# A helical minibinder against a Strongyloides papillosus SCP domain-containing protein

Target, the SCP domain-containing protein or one domain of it: MIKKLSLKRSKHSSHRKVTVRRPSYNYGNCIMNIKLYLGERKIYKSIYYTIWRDFDYKHYWINSYADYKLRIIHHINLIRLIHGVCPLQEDEYLDALAQTYANELTKRGIFFRDSNNYSKKYGIIEGASLFSQLTAIVSRMYDEKNHYNFYLNFGTPMTSHFTQLVWKSTRSIGIGVLKKNDIFTIVLFFYPKGNIRGEYKKNVFKKQISWKKTMI

Starting binder, 66 residues: MRDVLERIMEIFERAFEALFRYGERQSRERGSSSFLQSPEFLRRYRALMRSMKRAVKRYLRRNGLD

Co-folded model of the target and the binder:
């Protein structure tokens, strides 16, 4: 359950005002209403514009990328909501793991190969882009849905980011960010781990909500 | 212990593993991570996915599970 209704975890806005819509019993109580999740943030014609339209490209680095990280998590959570699953809660321990993982990527280049401890317990996603596309990373991961077969409920390396992003039973997320030269990298940790063989049908759903209808 | 559908899934899991091993080898040999996004690779991926879907649908029809 998201503890705040605002997209920003600042002192400017954190109130929620409406009755929480509950998913099926698998989630307990969580906010399933997009307008309630967004609070006072204005809804635009796409998830991308809603999240990134007012992004400050001049000061994105302030407070260890805090604003950027928050927008990444909320982008993922809006995707989850339109797929009929609960928003993820940011977890400080997962943030620390994700940041450590990101820092080691630049030192060794192959730290992920020694991931038998992490990848067995956590879902791990790495995303990278040039600075000019730093707001597009989640969109690129989500585009993998075009290669996912909902009849088969079968995951492949071509769809693994998408299916983890929307994995129903995953509850928590952590994020680490690293900029080296012109490459901007994010690392996401998910718990409980998704992408479990044989569990796709009960965890990965088609879109349940039209974004356009949410605007109206 | 195990049913026919699970066996079909295992066969295709191995086929997809082989496809992606091939794709990774091609990426290394060409020095390009973009091979997995190439039309050639995507055609093979989609063809294998269609094959899998046909096999699953045939099994379900034969057993009245559709």

The site is mostly loop. On the target, Y151, L152, F154, P157 and M158 offer a hydrophobic surface, accompanied by the polar H147, N149 and T156 and the positively charged R197. The binder meets it with helices 1 and 3. Throughout, residues numbered above 66 are the target's and the rest are the binder's.

Every structure here is computed, and every binding outcome is inferred from those models rather than measured. Each candidate is built on, and compared with, the best design so far, which we call the template.

## Helix 3 along the target loop

We begin with Y45→F + K53→N. Y45 hydrogen-bonds to T156 and the backbone of H147 while packing against both and M158; K53 lies on Y151 and L152. The variant's predicted engagement with the target fades sharply. No reliable pose emerges. Phenylalanine lacks the bonding hydroxyl and asparagine lacks lysine's long aliphatic stem, so either could be responsible.

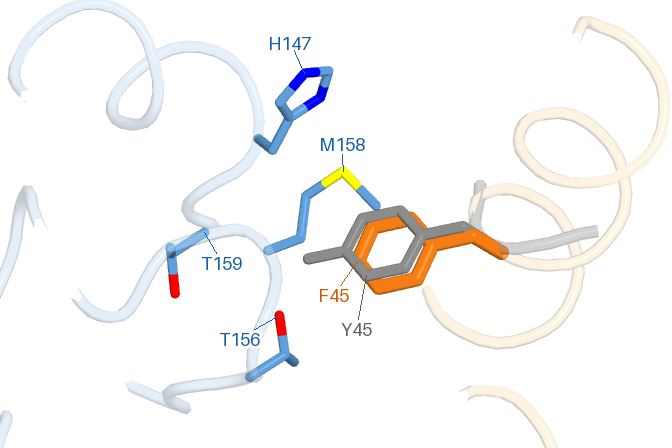
Y45→F overlaid on the template pose near H147, T156 and M158, with the old side chain gray, the new one orange and target residues blue. Only one of the repeated predictions is pictured each time, with dashes for its possible hydrogen bonds; the discussion ignores those that don't recur across predictions.

In M1→H + M49→N, M1 has no steady contact, while M49 rests on N149 and L152. Bearing these replacements, the binder is predicted to bind much less strongly. The model cannot place it with confidence. A short polar amide probably covers L152 poorly, although position 49 is not changed alone.

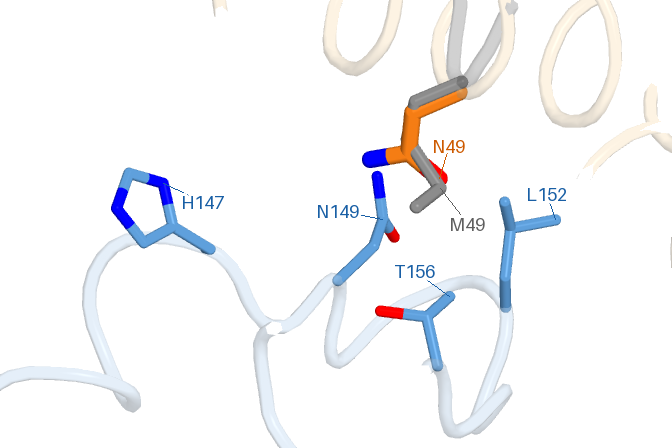
M49→N overlaid on the template pose near H147, N149 and L152.

F41→L + K53→M alters the residue on M158 and the one on Y151 and L152. Against the template, it roughly ties on predicted binding. M53 keeps lysine's contacts, suggesting that the stem matters more than the charge. L41 and L42 come off M158, but F35 reaches it and L36 meets H147, perhaps compensating. The template stays.

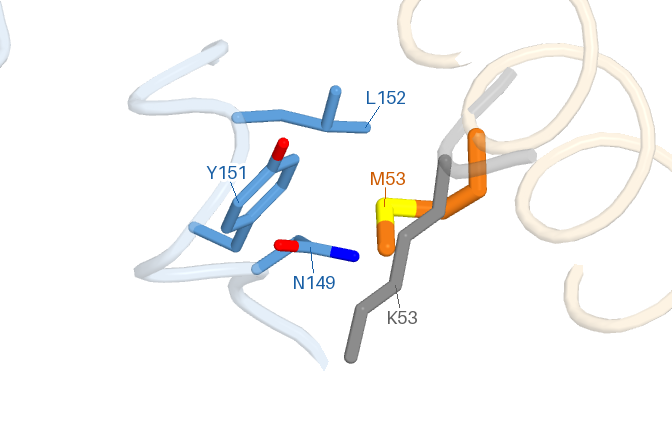
K53→M beside N149, Y151 and L152.

R2→E + V56→T pairs a residue without steady contact with a valine that sits on L152. Predicted engagement intensifies, and this becomes the template. The pose shifts: T56 hydrogen-bonds to N149 and packs on Y151, while L5, I8 and M9 settle onto L152. L42 leaves M158, E13 loses its packing on R197 but keeps the salt bridge, and Y45 exchanges its backbone bond for another hydrogen bond to H147. Threonine offers a hydroxyl within valine's shape, which plausibly suits this partly polar spot. E2 has no steady partner, though its contribution cannot be separated.

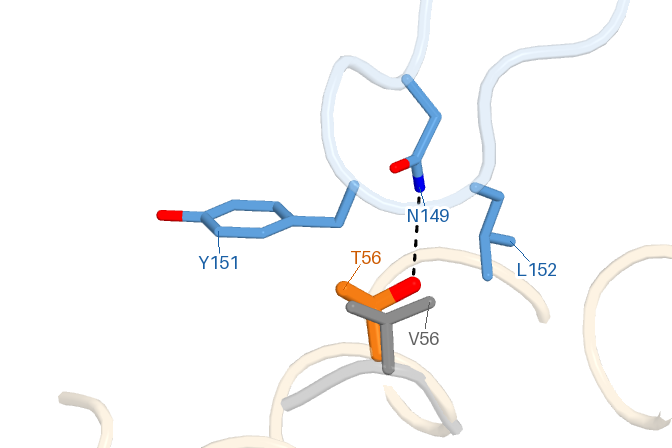
V56→T near N149, Y151 and L152, with the old binder overlaid on the new pose.

## The contacts with R197 and H147

In the new pose, E17 forms a salt bridge with R197 and L60 packs on Y151. With E17→N + L60→Q, the binder is expected to bind far less strongly. N17 loses R197, and Q60 hydrogen-bonds to Y151. The pose moves again, pulling L5, I8 and M9 off L152 while restoring F41 and L42 to M158 and Y45 to the H147 backbone. Those gains apparently cannot repay the lost charge pair and hydrophobic cover.

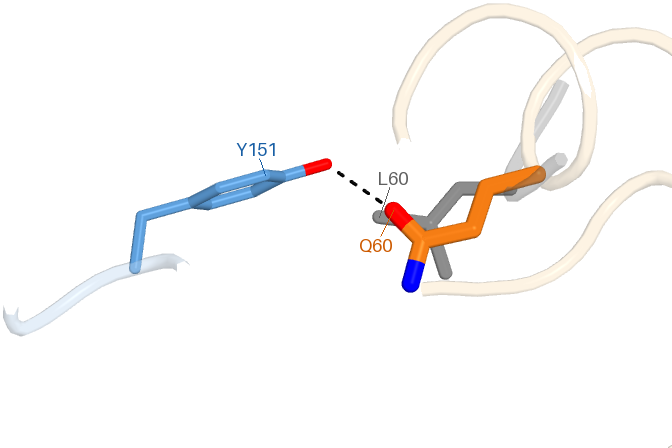
L60→Q beside Y151, with the old binder overlaid on the new pose.

E13→S + Y45→F changes a glutamate that packs on F154 and pairs with R197, and the tyrosine that bonds to H147 and packs on H147 and M158. It loses heavily to the template on predicted binding. The docking is uncertain, perhaps because polar anchors disappear from both helices at once.

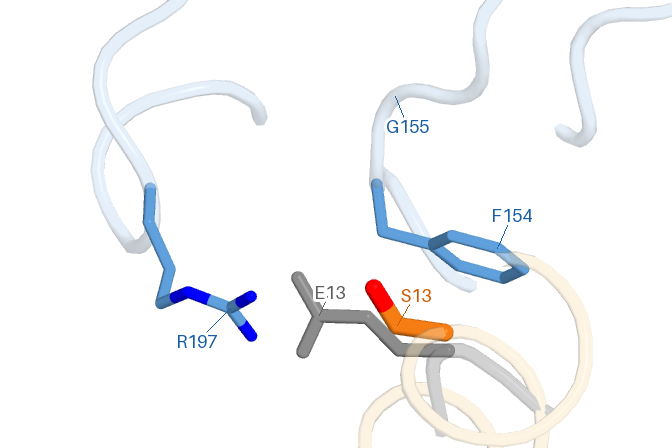
E13→S overlaid on the template pose near F154, G155 and R197.

E29→R + Y45→F combines the same tyrosine replacement with a charge reversal at a residue with no steady target contact. Modelled engagement falls steeply. Here we do have a pose: F45 still packs on H147 and M158, and R29 finds no partner. The hydrogen bond is the visible loss, which points to the hydroxyl, although a longer-range charge effect remains possible.

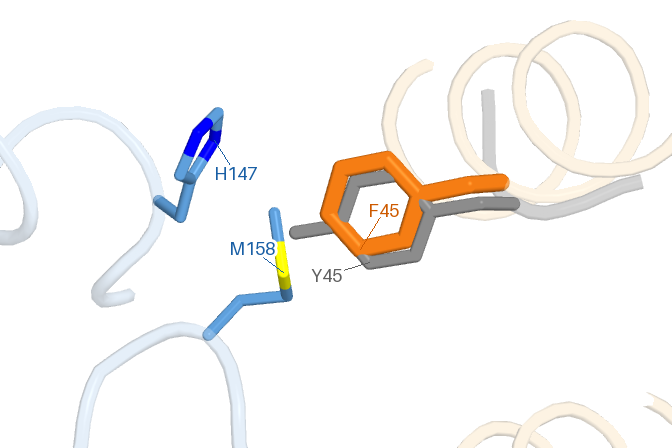
Y45→F beside H147 and M158.

Y45→F + T56→V removes the hydroxyls that bond to H147 and N149, respectively. The binder is predicted to hold the target much more weakly. No dependable pose is found. Both side chains keep nearly their original shapes, so shape alone seems insufficient here.

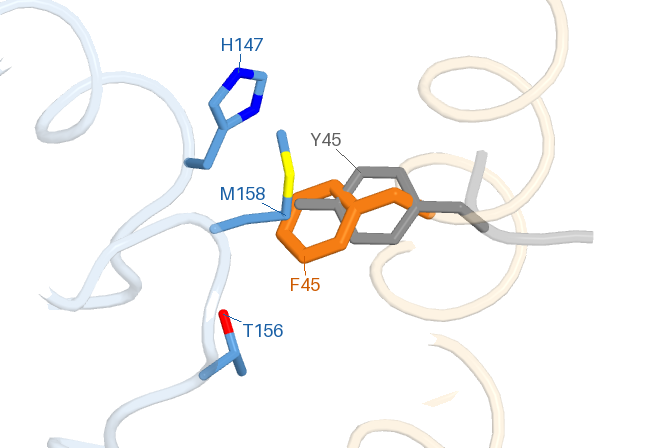
Y45→F near H147, T156 and M158.

## The hydrophobic surface around L152 and F154

M9→L + F20→M replaces the methionine on L152 and F154 and the ring on P157 and M158. In predicted binding, it falls far behind the template. Its placement is unresolved. Branched leucine may fit awkwardly, or flexible methionine may be a poor substitute for a flat ring against proline.

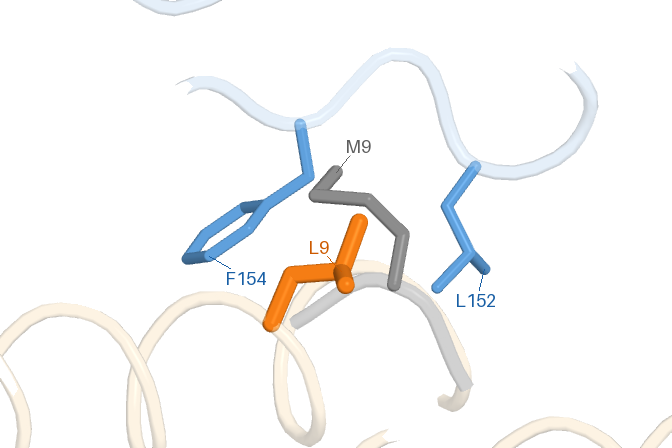
M9→L beside L152 and F154.

In F12→L + E13→F, both original residues touch F154, and E13 also pairs with R197. Expected engagement drops markedly. The model settles on no convincing arrangement. Moving the ring along by one position sacrifices both an aromatic contact and a salt bridge, and either could matter.

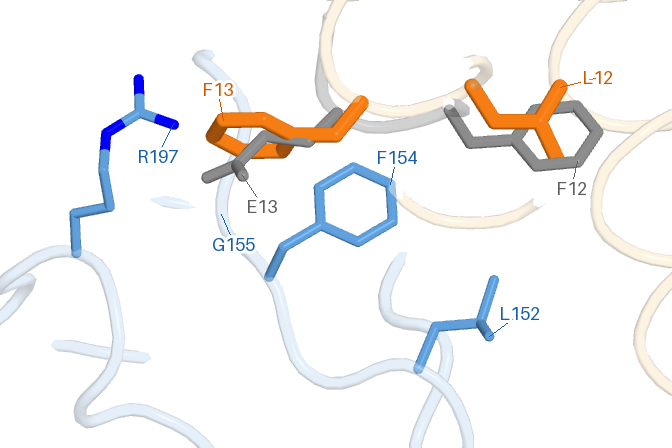
F12→L + E13→F overlaid on the template pose near L152, F154 and R197.

M52→L + T56→L concerns the methionine spanning N149, L152 and F154, and the threonine against N149 and Y151. So modified, the binder is predicted to bind far less strongly. Again the pose is in doubt. Leucine has less reach than methionine and cannot make threonine's hydrogen bond, so staying hydrophobic is probably not enough.

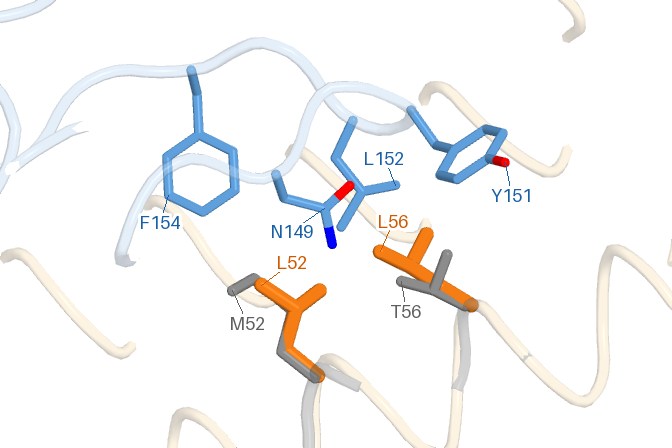
M52→L + T56→L overlaid on the template pose near N149, Y151, L152 and F154.

M9→A + R46→Y trims the residue on L152 and F154 and puts a ring where arginine has no steady contact. It wins on predicted binding and becomes the template. A9 still touches L152 but not F154, Y46 packs on H147, and E2 gains a salt bridge with K201. The ring may usefully extend the interface, and alanine may let helix 1 sit more comfortably; we cannot divide the credit.

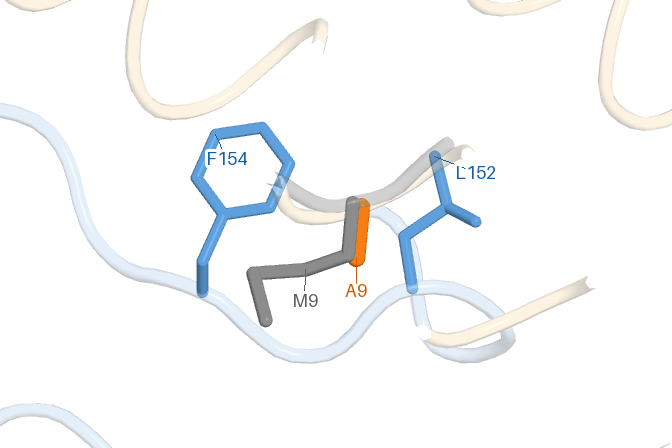
M9→A beside L152 and F154.

## The flanks at H147, Y151 and P157

In E6→D + M49→L, E6 now has no steady contact and M49 lies against H147. Predicted engagement remains about steady. D6 is also unpartnered, and L49 only grazes H147. Close packing from position 49 seems dispensable now, perhaps because Y45 and Y46 already cover the histidine. We keep the template.

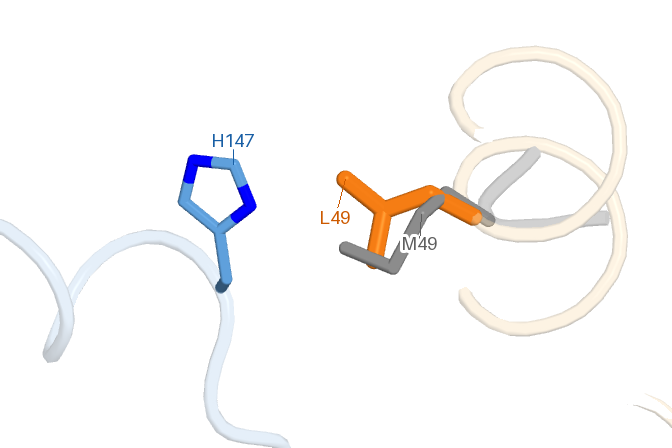
M49→L beside H147.

T56→A + L60→A shortens two residues on Y151, one of which also bonds to N149. The binder is expected to bind less strongly. A56 touches L152 instead, A60 makes no lasting contact, and R14 comes close to the like-charged R197. Uncovering Y151 and losing the hydrogen bond probably account for the decline.

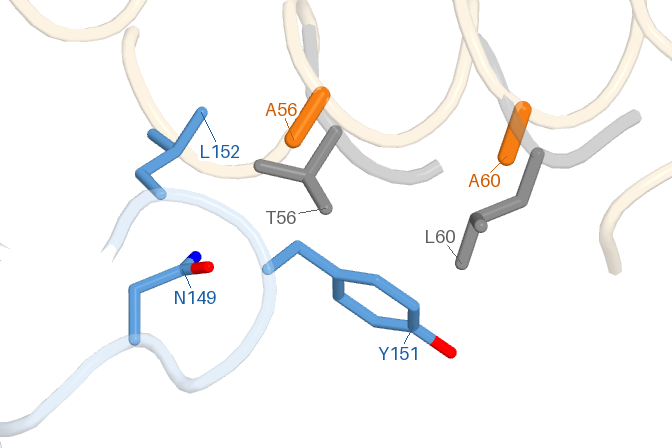
T56→A + L60→A near N149, Y151 and L152.

F20→M + L60→H changes the residues on P157 and M158 at one flank and Y151 at the other. Against the template, it loses badly on predicted binding. No trustworthy complex results. F20→M again accompanies a large decline, though a more polar residue at position 60 could contribute.

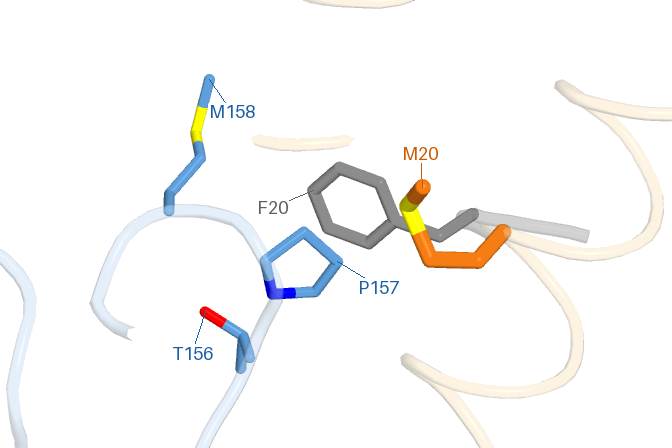
F20→M near T156, P157 and M158.

E2→R + L60→I reverses the charge paired with K201 and reshapes the leucine on Y151. Modelled engagement is essentially unchanged, so the template stands. I60 keeps the Y151 contact, R2 has no steady partner, and R14 approaches R197. The K201 salt bridge thus appears optional, which hints that T56 mattered more than E2 when they arrived together.

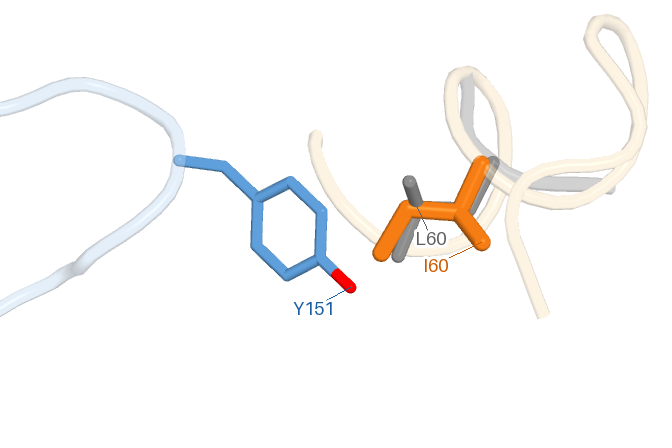
L60→I beside Y151.

F20→I + L60→F takes the ring off P157 and M158 and introduces one where leucine meets Y151. With these replacements, predicted binding is much weaker. I20 reaches P157 but not M158, F60 still packs on Y151, and Y45 loses its hydrogen bond to H147. The smaller I20 or the bulkier F60 may disturb how that tyrosine sits.

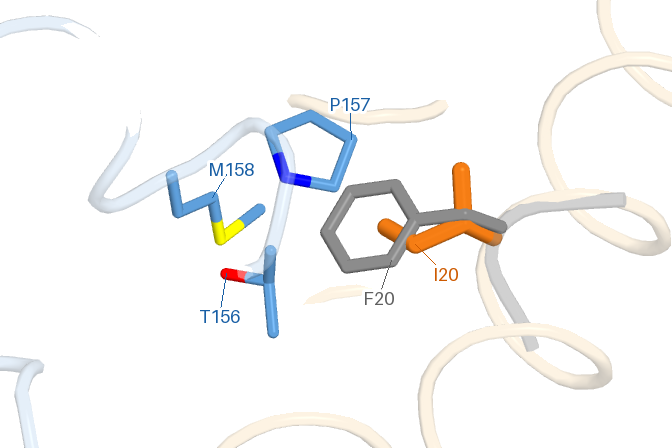
F20→I near T156, P157 and M158.

## What the target wants

The best design carries R2→E + M9→A + R46→Y + V56→T. Its interface is confidently modelled, and its predicted binding is far better than the starting binder's.

Final sequence: MEDVLERIAEIFERAFEALFRYGERQSRERGSSSFLQSPEFLRRYYALMRSMKRATKRYLRRNGLD

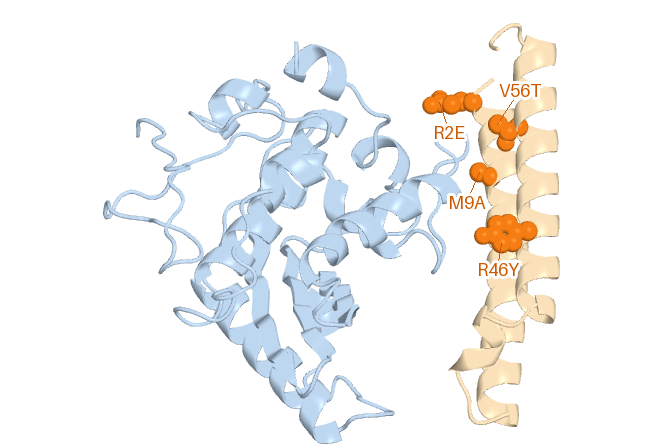
The final complex, with the target pale blue, the binder pale orange and side chains that differ from the start as orange spheres.

The predictions favor hydrophobic cover along the target loop, located by a few polar anchors. On helix 1, I8 and a small A9 meet L152, the rings of F12 and F16 meet F154, and F20 spans P157 and M158. The acidic E13 and E17 pair with R197. On helix 3, Y45 bonds to H147 with aromatic Y46 alongside, the long M52 reaches across N149, L152 and F154, and the compact T56 bonds to N149. Position 60 suits leucine or isoleucine against Y151. There seems to be more freedom at positions 2 and 6, and position 49 accepts leucine as well as methionine.

Since replacements come in pairs, individual assignments remain inferences. The predictions argue most consistently against removing the Y45 hydroxyl or the F20 ring. They also discourage neutralizing the glutamates at R197, giving up the hydroxyl at position 56, and putting polar side chains at position 49 or 60.